Editing a minibinder against an Arm DNA-binding domain-containing protein

A phenylalanine on the target's C-terminal helix is the most distinctive residue of this site, a large aromatic ring among alanines, threonines and charged side chains. The target is an Arm DNA-binding domain-containing protein from Oxalobacteraceae, and the sequence shown may be just one domain of it.

Target sequence: MPLTDTFVRQVKPSKPSGDKHADGSGMYLLLKPTGKYWRLDYRYLGVRKTLALGIYPDVSLAKARKRREEARTLIADGIAPGADKREKKLLQIAAATNTFEAAARQ

Starting binder, with 67 residues and three helices: SEEEEADERAFLVEAADEEVDRLAAKGLLSEKTLNRIYSFFQKNRGSKDFLEKFLAFFAELAREAAQ

The predicted pose of the binder on its target:
Amino acid sequence: MPLTDTFVRQVKPSKPSGDKHADGSGMYLLLKPTGKYWRLDYRYLGVRKTLALGIYPDVSLAKARKRREEARTLIADGIAPGADKREKKLLQIAAATNTFEAAARQ
Amino acid sequence: SEEEEADERAFLVEAADEEVDRLAAKGLLSEKTLNRIYSFFQKNRGSKDFLEKFLAFFAELAREAAQ
Repeated sequence: MPLTDTFVRQVKPSKPSGDKHADGSGMYLLLKPTGKYWRLDYRYLGVRKTLALGIYPDVSLAKARKRREEARTLIADGIAPGADKREKKLLQIAAATNTFEAAARQ
Repeated sequence: SEEEEADERAFLVEAADEEVDRLAAKGLLSEKTLNRIYSFFQKNRGSKDFLEKFLAFFAELAREAAQ
């Protein structure tokens, strides 16, 4: 059963820990005491993986669905979703070491 | 997942180590600084906040080098 905005807003963690509520196509809302998290389960090169799509309410159901479709398009094209995030992290590492290098060359 | 977190951590630790190797190859790291870097990796390579700690650590090294 696909999720609705009303359900997502109102739902609370159930017990014991059956706190995943599917929206379809591998996406679900994960309920935790700390928040409501959008996750996408997918397979990439034969390996099961999970992509974080954001946190409700900062990321709405509609926006989570949009992110799901973007990720599914990348997977269909043979591209690992989340690669842009690794590139950003690599740039942060390089910036820190380049700043040191500039200072050390003085 | 736990597996994805470990994969991401290993990726970040390896990338950071490669940058340290690059700096060492250029002769930019004193023996004292290298020992501090090795201690940092031993303490933090299993940490979920490795990236944040690495950036802060190298910012401190850069401030010291600029003095």

At the start, binder L23, L29, F58, L61, A62 and A65 gather around that phenylalanine, target F100, while binder E19 and F54 lie against target I93 and T97. Every structure here, and every gain, loss or tie in binding, is computed rather than measured. Edits always refer to the binder, and each variant is built on and compared with the baseline, the best design so far.

Variant 1. Against the target, the E4R + K26R + F58L form is predicted to perform far worse than the baseline. Before the edits, binder E4 has no stable partner, K26 pairs with target E101 close to the like charge of target R105, and F58 rests on target T97 and F100. Leucine may fill that space less well, but the variant cannot be placed reliably on the target, so the cause stays open.

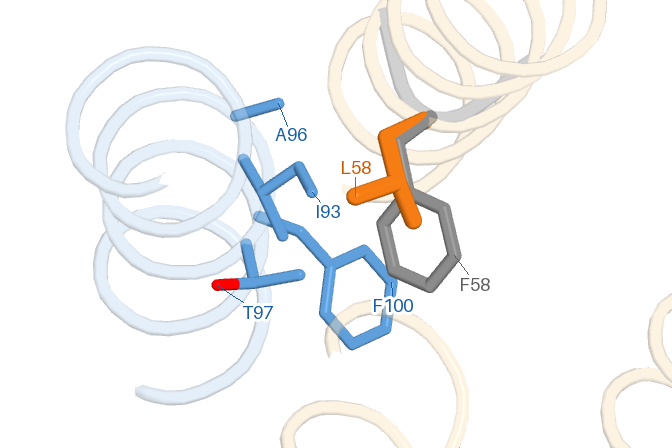
F58L, overlaid on the baseline pose near target I93, A96, T97 and F100, with the old side chain gray, the new one orange and target residues blue. Here and below, any dashes link polar atoms that lie close in one sampled model; the text follows the consensus of the predictions, so the two can differ.

Variant 2. Binding-wise, the E8L + A66V variant is predicted to be severely impaired. Binder E8 forms salt bridges with target R86 and K89, whereas A66 only grazes target A103. No dependable complex emerges. Putting a hydrocarbon in place of an acid beside positive charges is a plausible cost, though the valine may also contribute.

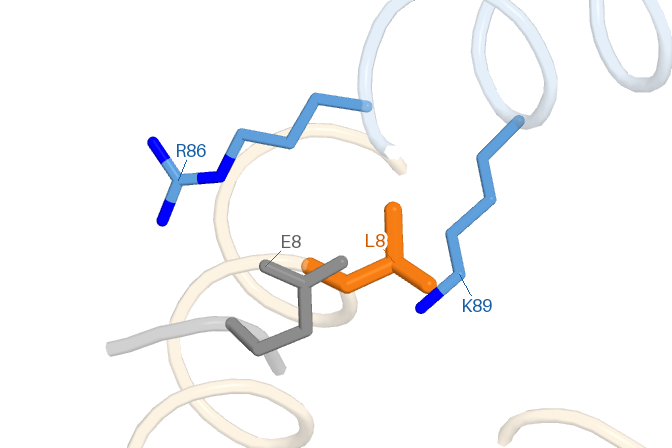
E8L, overlaid on the baseline pose beside target R86 and K89.

Variant 3. If F11M + E19V is made, binding to the target is likely to be comparable. Binder position 11 moves from target R86 and L90 to K85. V19 gives up the glutamate's hydrogen bond to target T97 but packs against target I93, A94 and T97. Elsewhere, binder E3 reaches target R67 and E14 meets target Y37 and I55, while E8 loses target R86 and R22 loses target N98 and E101. Gains and losses seem to cancel, and the baseline stands.

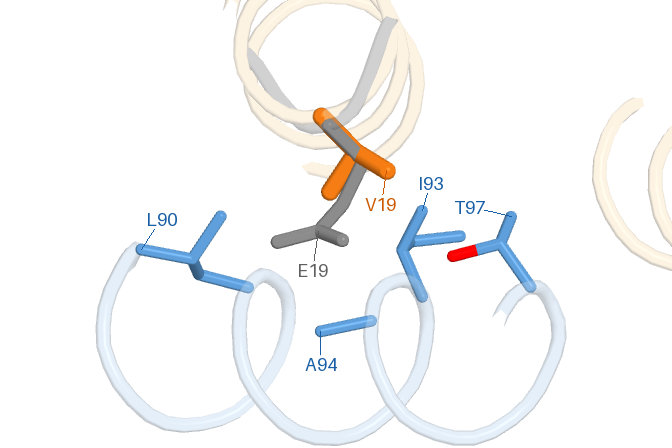
E19V among target L90, I93, A94 and T97, with the old binder overlaid on the new pose.

Variant 4. In this binder, F11L + D17S + E19V is predicted to boost binding. L11 and V19 find the same partners as M11 and V19 in variant 3, and the same E8 and R22 contacts disappear. Where D17 has no lasting contact, S17 hydrogen-bonds to target K32 and T34. Binder E14 also gains target Y37, and A15 gains target K89 and L90. Since both variants contain E19V, the advantage presumably comes from serine's small hydroxyl group, from leucine at 11, or from both. All three edits enter the baseline.

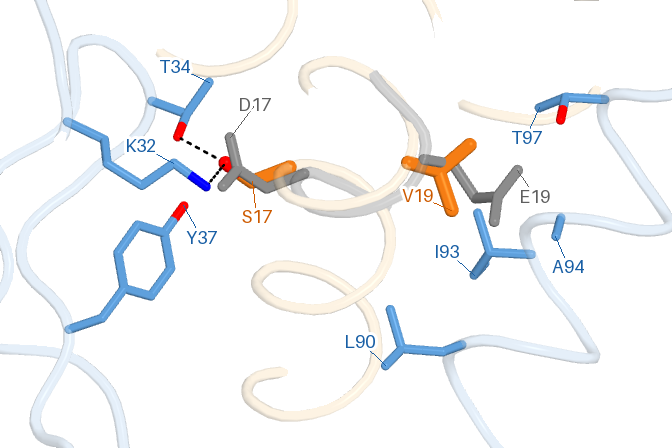
E19V and D17S near target K32, T34, I93 and T97, with the old binder overlaid on the new pose.

Variant 5. Against the target, the D7N + F58L + A62L form is expected to perform far worse than the baseline. Binder D7 pairs with target R67, and F58 and A62 flank target F100. The edits remove a charge and reshape the surface that holds the ring. Either could matter, and there is no trustworthy bound structure to separate them.

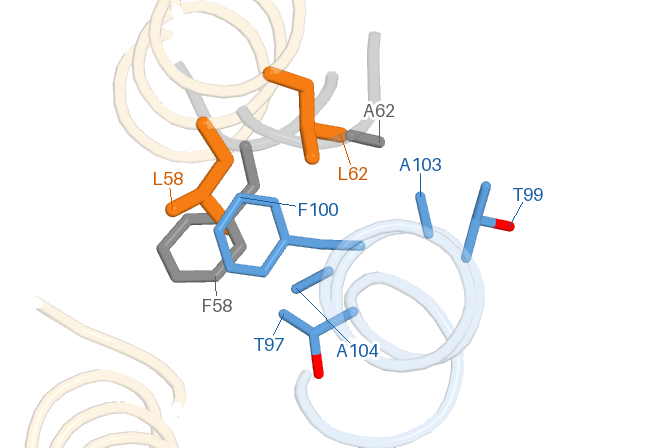
A62L and F58L beside target T97, T99, F100 and A103.

Variant 6. Binding-wise, the S17Y + F41Y variant is computed to be greatly impaired. Binder S17 and F41 both lie against target T34, and the serine also hydrogen-bonds to target K32 and T34. The variant's placement is uncertain, but tyrosine at 17 may be too long to preserve those bonds, and the added bulk may crowd the target's loop.

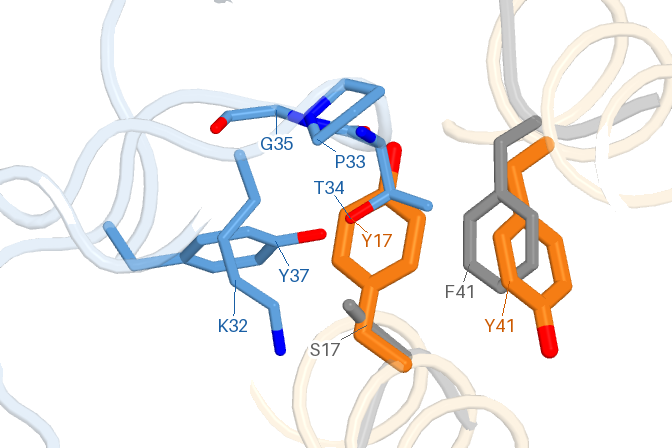
S17Y and F41Y, overlaid on the baseline pose near target K32, P33, T34 and Y37.

Variant 7. If R9N + L23Y is made, binding is likely to be poorer. N9 loses the arginine's salt bridge to target D58. Y23 keeps the leucine's packing on target F100 and E101 and adds hydrogen bonding to target T97, but binder V19 and F54 lose their hold on that threonine. The tyrosine may be displacing its neighbors, so a new hydrogen bond need not be a net gain.

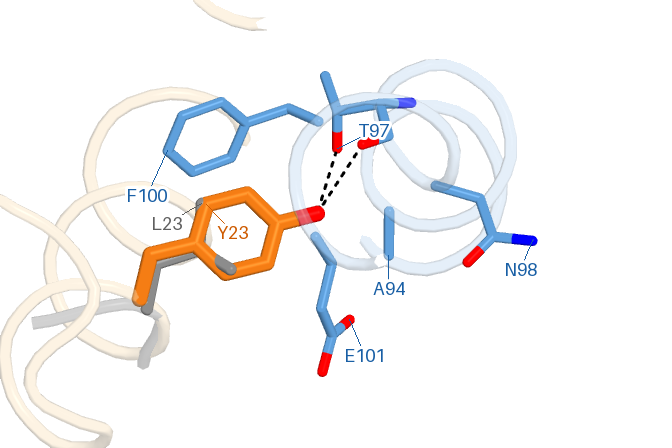
L23Y beside target T97, F100 and E101.

Variant 8. In this binder, E3Y + L11Y + L51S is predicted to reduce binding sharply. Binder E3 forms salt bridges with target K63 and R67, whereas Y3 merely brushes the arginine. Y11 rests on target K85 as leucine does, and S51 loses a faint contact with target Q92 and I93. The lost charge pairing is the most visible suspect, although it is not tested alone.

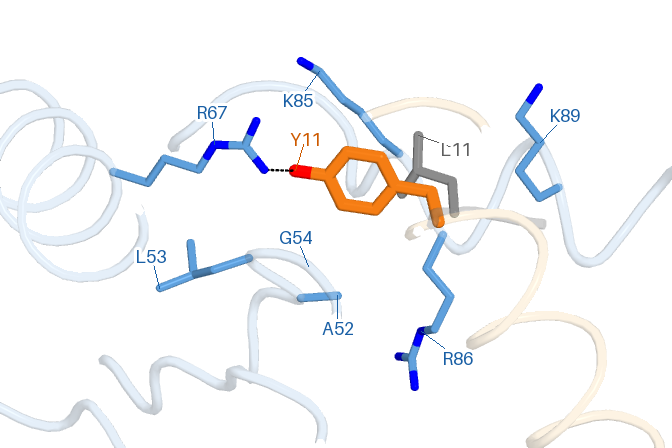
L11Y near target A52, R67, K85, R86 and K89.

Variant 9. Against the target, the E18R + K26L form is modelled as performing far worse than the baseline. Binder E18 pairs with target R39 and lies on target L90, while K26 pairs with target E101. No clear binding arrangement is found. Arginine at 18 would probably face a like charge, and leucine at 26 cannot make a salt bridge.

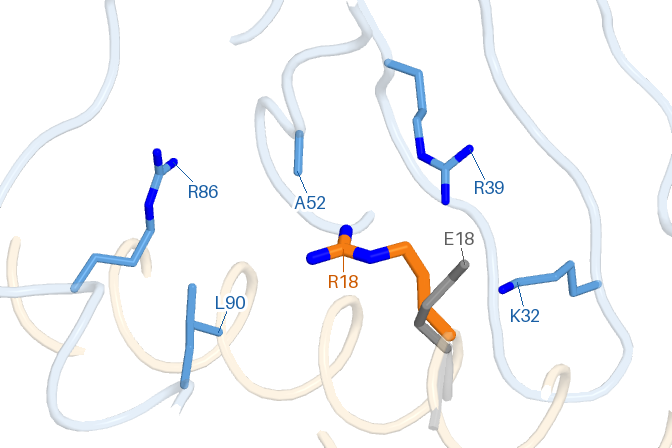
E18R near target K32, R39, R86 and L90.

Variant 10. Binding-wise, the A10V + A16R variant is expected to be heavily impaired. Binder A10 sits against target I55, and A16 lightly touches target I93. Alanine lets a helix approach closely, so larger side chains may hold the binder's first helix away. Without a reliable model of this complex, that remains an inference.

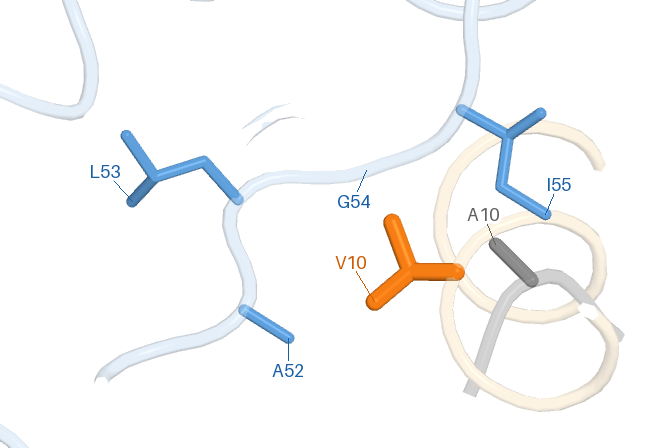
A10V, overlaid on the baseline pose beside target A52, L53, G54 and I55.

Variant 11. If V19I + A62G is made, binding is likely to be poorer. I19 keeps the valine's contacts with target I93, A94 and T97 and adds target L90. Binder A62 packs against target T99 and F100, but G62 only skims target F100 and A103. Glycine removes a methyl group and tends to loosen helices, which may outweigh any benefit at 19.

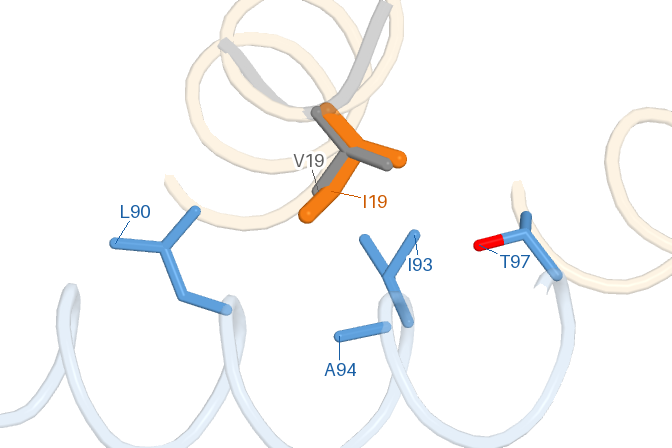
V19I among target L90, I93, A94 and T97.

Variant 12. In this binder, L11I + A16V + F58R is computed to reduce binding greatly. In the baseline, L11 meets target K85, A16 just reaches target I93, and F58 covers target T97 and F100. The new contacts cannot be read with confidence. Burying a charged arginine against the target's ring looks costly, and the two beta-branched replacements may also strain the first helix.

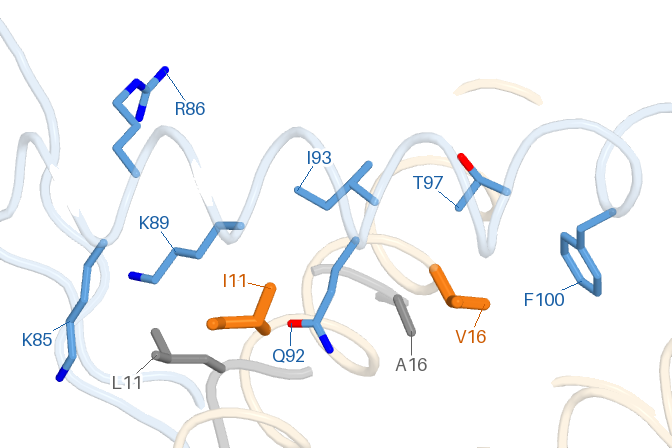
L11I and A16V with target K85, R86, K89, Q92 and I93.

Variant 13. Against the target, the L55K + F58M form is predicted to perform better than the baseline. Binder L55 hardly reaches target A96, whereas K55 packs against it, presumably through its long hydrocarbon stem. M58 retains the phenylalanine's contacts with target T97 and F100, and binder L12, A15 and A16 now close on target I93. Flexible methionine may let the helices settle together, but the credit cannot be divided. Both edits are carried forward.

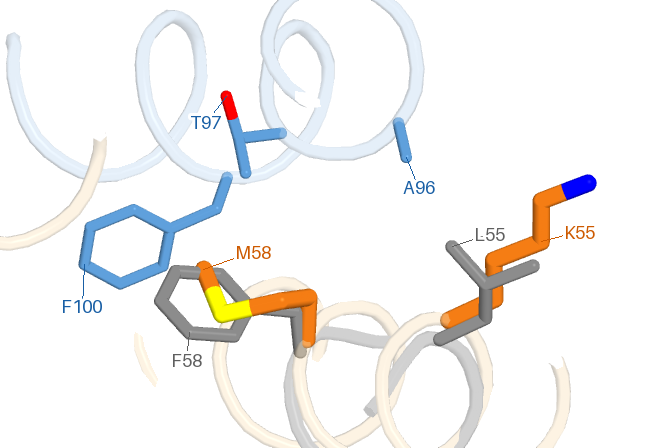
F58M and L55K beside target A96, T97 and F100.

Variant 14. Binding-wise, the L12K + E18W + L23V variant is predicted to be badly impaired. Binder L12 lies on target K89 and I93, E18 pairs with target R39, and L23 meets target F100 and E101. The modelling settles on no convincing complex. Repulsion between lysines, a lost salt bridge and a shorter reach toward the ring are all possible causes.

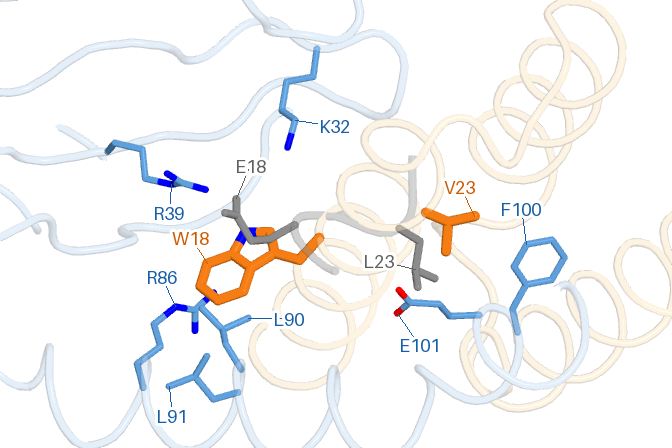
E18W and L23V with target R39, R86, L90, F100 and E101.

Variant 15. If L11I + K26Y + A65S is made, binding is likely to be much poorer. I11 adds target R86 to the leucine's partners, target K85 and K89, and S65 stays on target A103. Y26 trades the salt bridge with target E101 for a glancing contact. Although salt bridges appear elsewhere, binder A15, E18 and V19 lose their packing on target I93, L90 and A94, respectively, suggesting a less snug first helix.

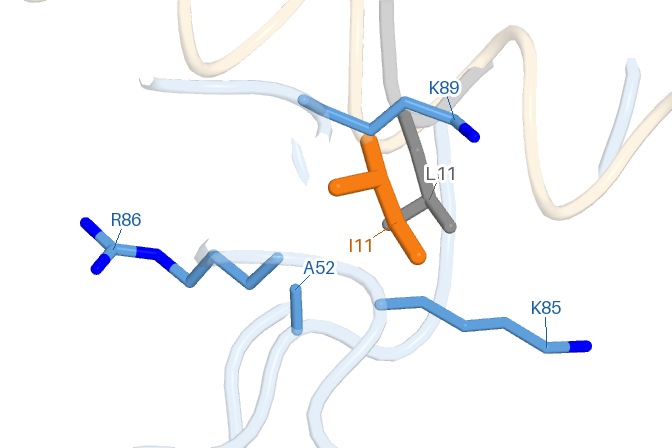
L11I beside target A52, K85, R86 and K89.

Variant 16. In this binder, A10G + L61D + A62P is expected to reduce binding. G10 keeps little of the alanine's contact with target I55, and D61 loses the leucine's contact with target F100. P62 still meets that ring but exchanges target T99 for A103. Despite gains elsewhere, binder L12, V19 and A65 each lose some packing. Reduced hydrophobic cover and two residues that disfavor helices could explain the decline.

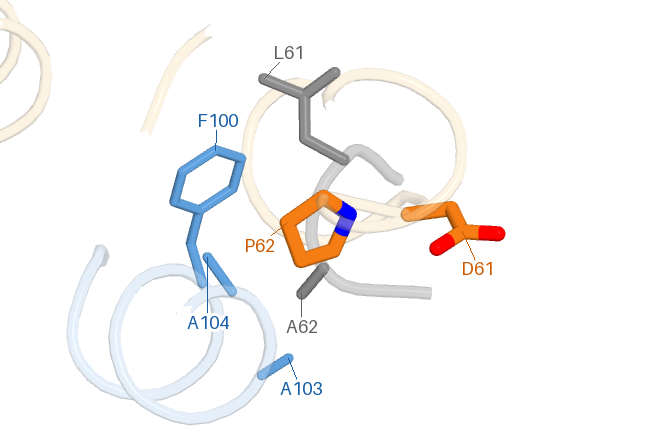
A62P and L61D near target F100, A103 and A104, with the old binder overlaid on the new pose.

Variant 17. Against the target, the L11F + L23M + F41I form is predicted to perform far worse than the baseline. Binder L11 rests on target K85 and K89, L23 on target F100 and E101, and F41 on target T34. All three stay hydrophobic, so shape may matter, but the variant has no reliable placement and the contacts do not explain the result.

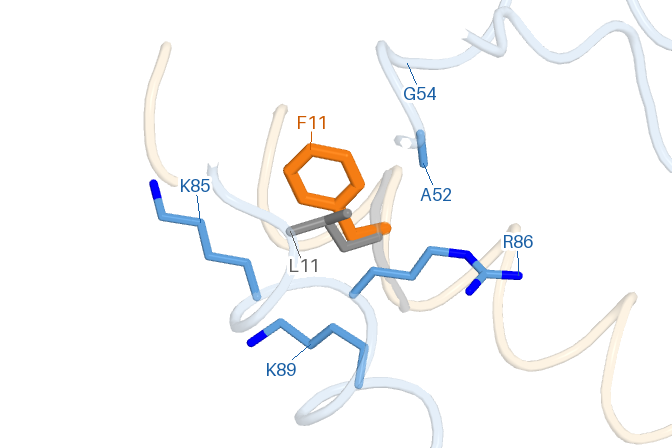
L11F near target A52, G54, K85, R86 and K89.

Variant 18. Binding-wise, the E8S + F54L variant is computed to be strongly impaired. S8 replaces the salt bridge to target K89 with a hydrogen bond. L54 keeps target I93 but loses the phenylalanine's reach to target T97. Binder E18 gains a salt bridge with target R86, yet A15 and V19 slip from target I93 and A94, respectively. Lost charge pairing and thinner packing may both contribute.

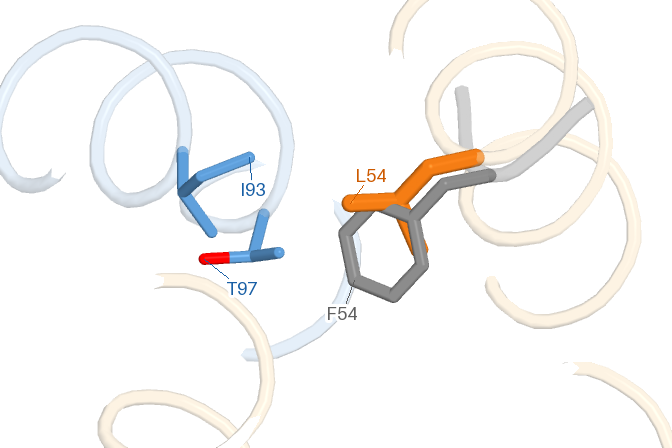
F54L beside target I93 and T97.

The best design overall is variant 13, which carries F11L + D17S + E19V + L55K + F58M. It is predicted to bind far better than the starting binder, and its interface is modelled with confidence.

Final sequence: SEEEEADERALLVEAASEVVDRLAAKGLLSEKTLNRIYSFFQKNRGSKDFLEKFKAFMAELAREAAQ

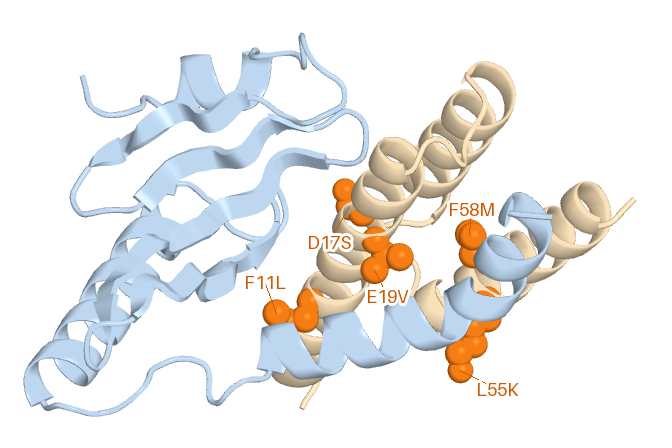
The whole final complex, with the target pale blue, the binder pale orange and side chains that differ from the start as orange spheres.

The predictions favor close hydrophobic packing along target I93, T97 and F100. Binder L12, A15, A16, V19 and F54 cover target I93, while binder L23, L29, M58, L61 and A62 surround target F100. The preferred combination has small residues at 10, 16 and 62, leucine at 11, valine at 19, an aromatic ring at 54, and methionine at 58 together with lysine at 55.

Around this core, the predictions favor complementary charges. Binder E3 and D7 face target R67, E8 faces target K89, E14 and E18 face target R39, and D21 faces target K32, while binder K26 offers a positive charge to target E101. A small hydrogen-bonding side chain at binder position 17 suits target K32 and T34, with binder F41 packed alongside.

The predictions disfavor removing or reversing the charges at 3, 7, 8, 18 and 26, adding bulk at 10, 16 or 17, putting charge at 58 or 61, and introducing glycine or proline into the contacting helices. Because every variant combines edits, each of these preferences is an inference from the overall pattern.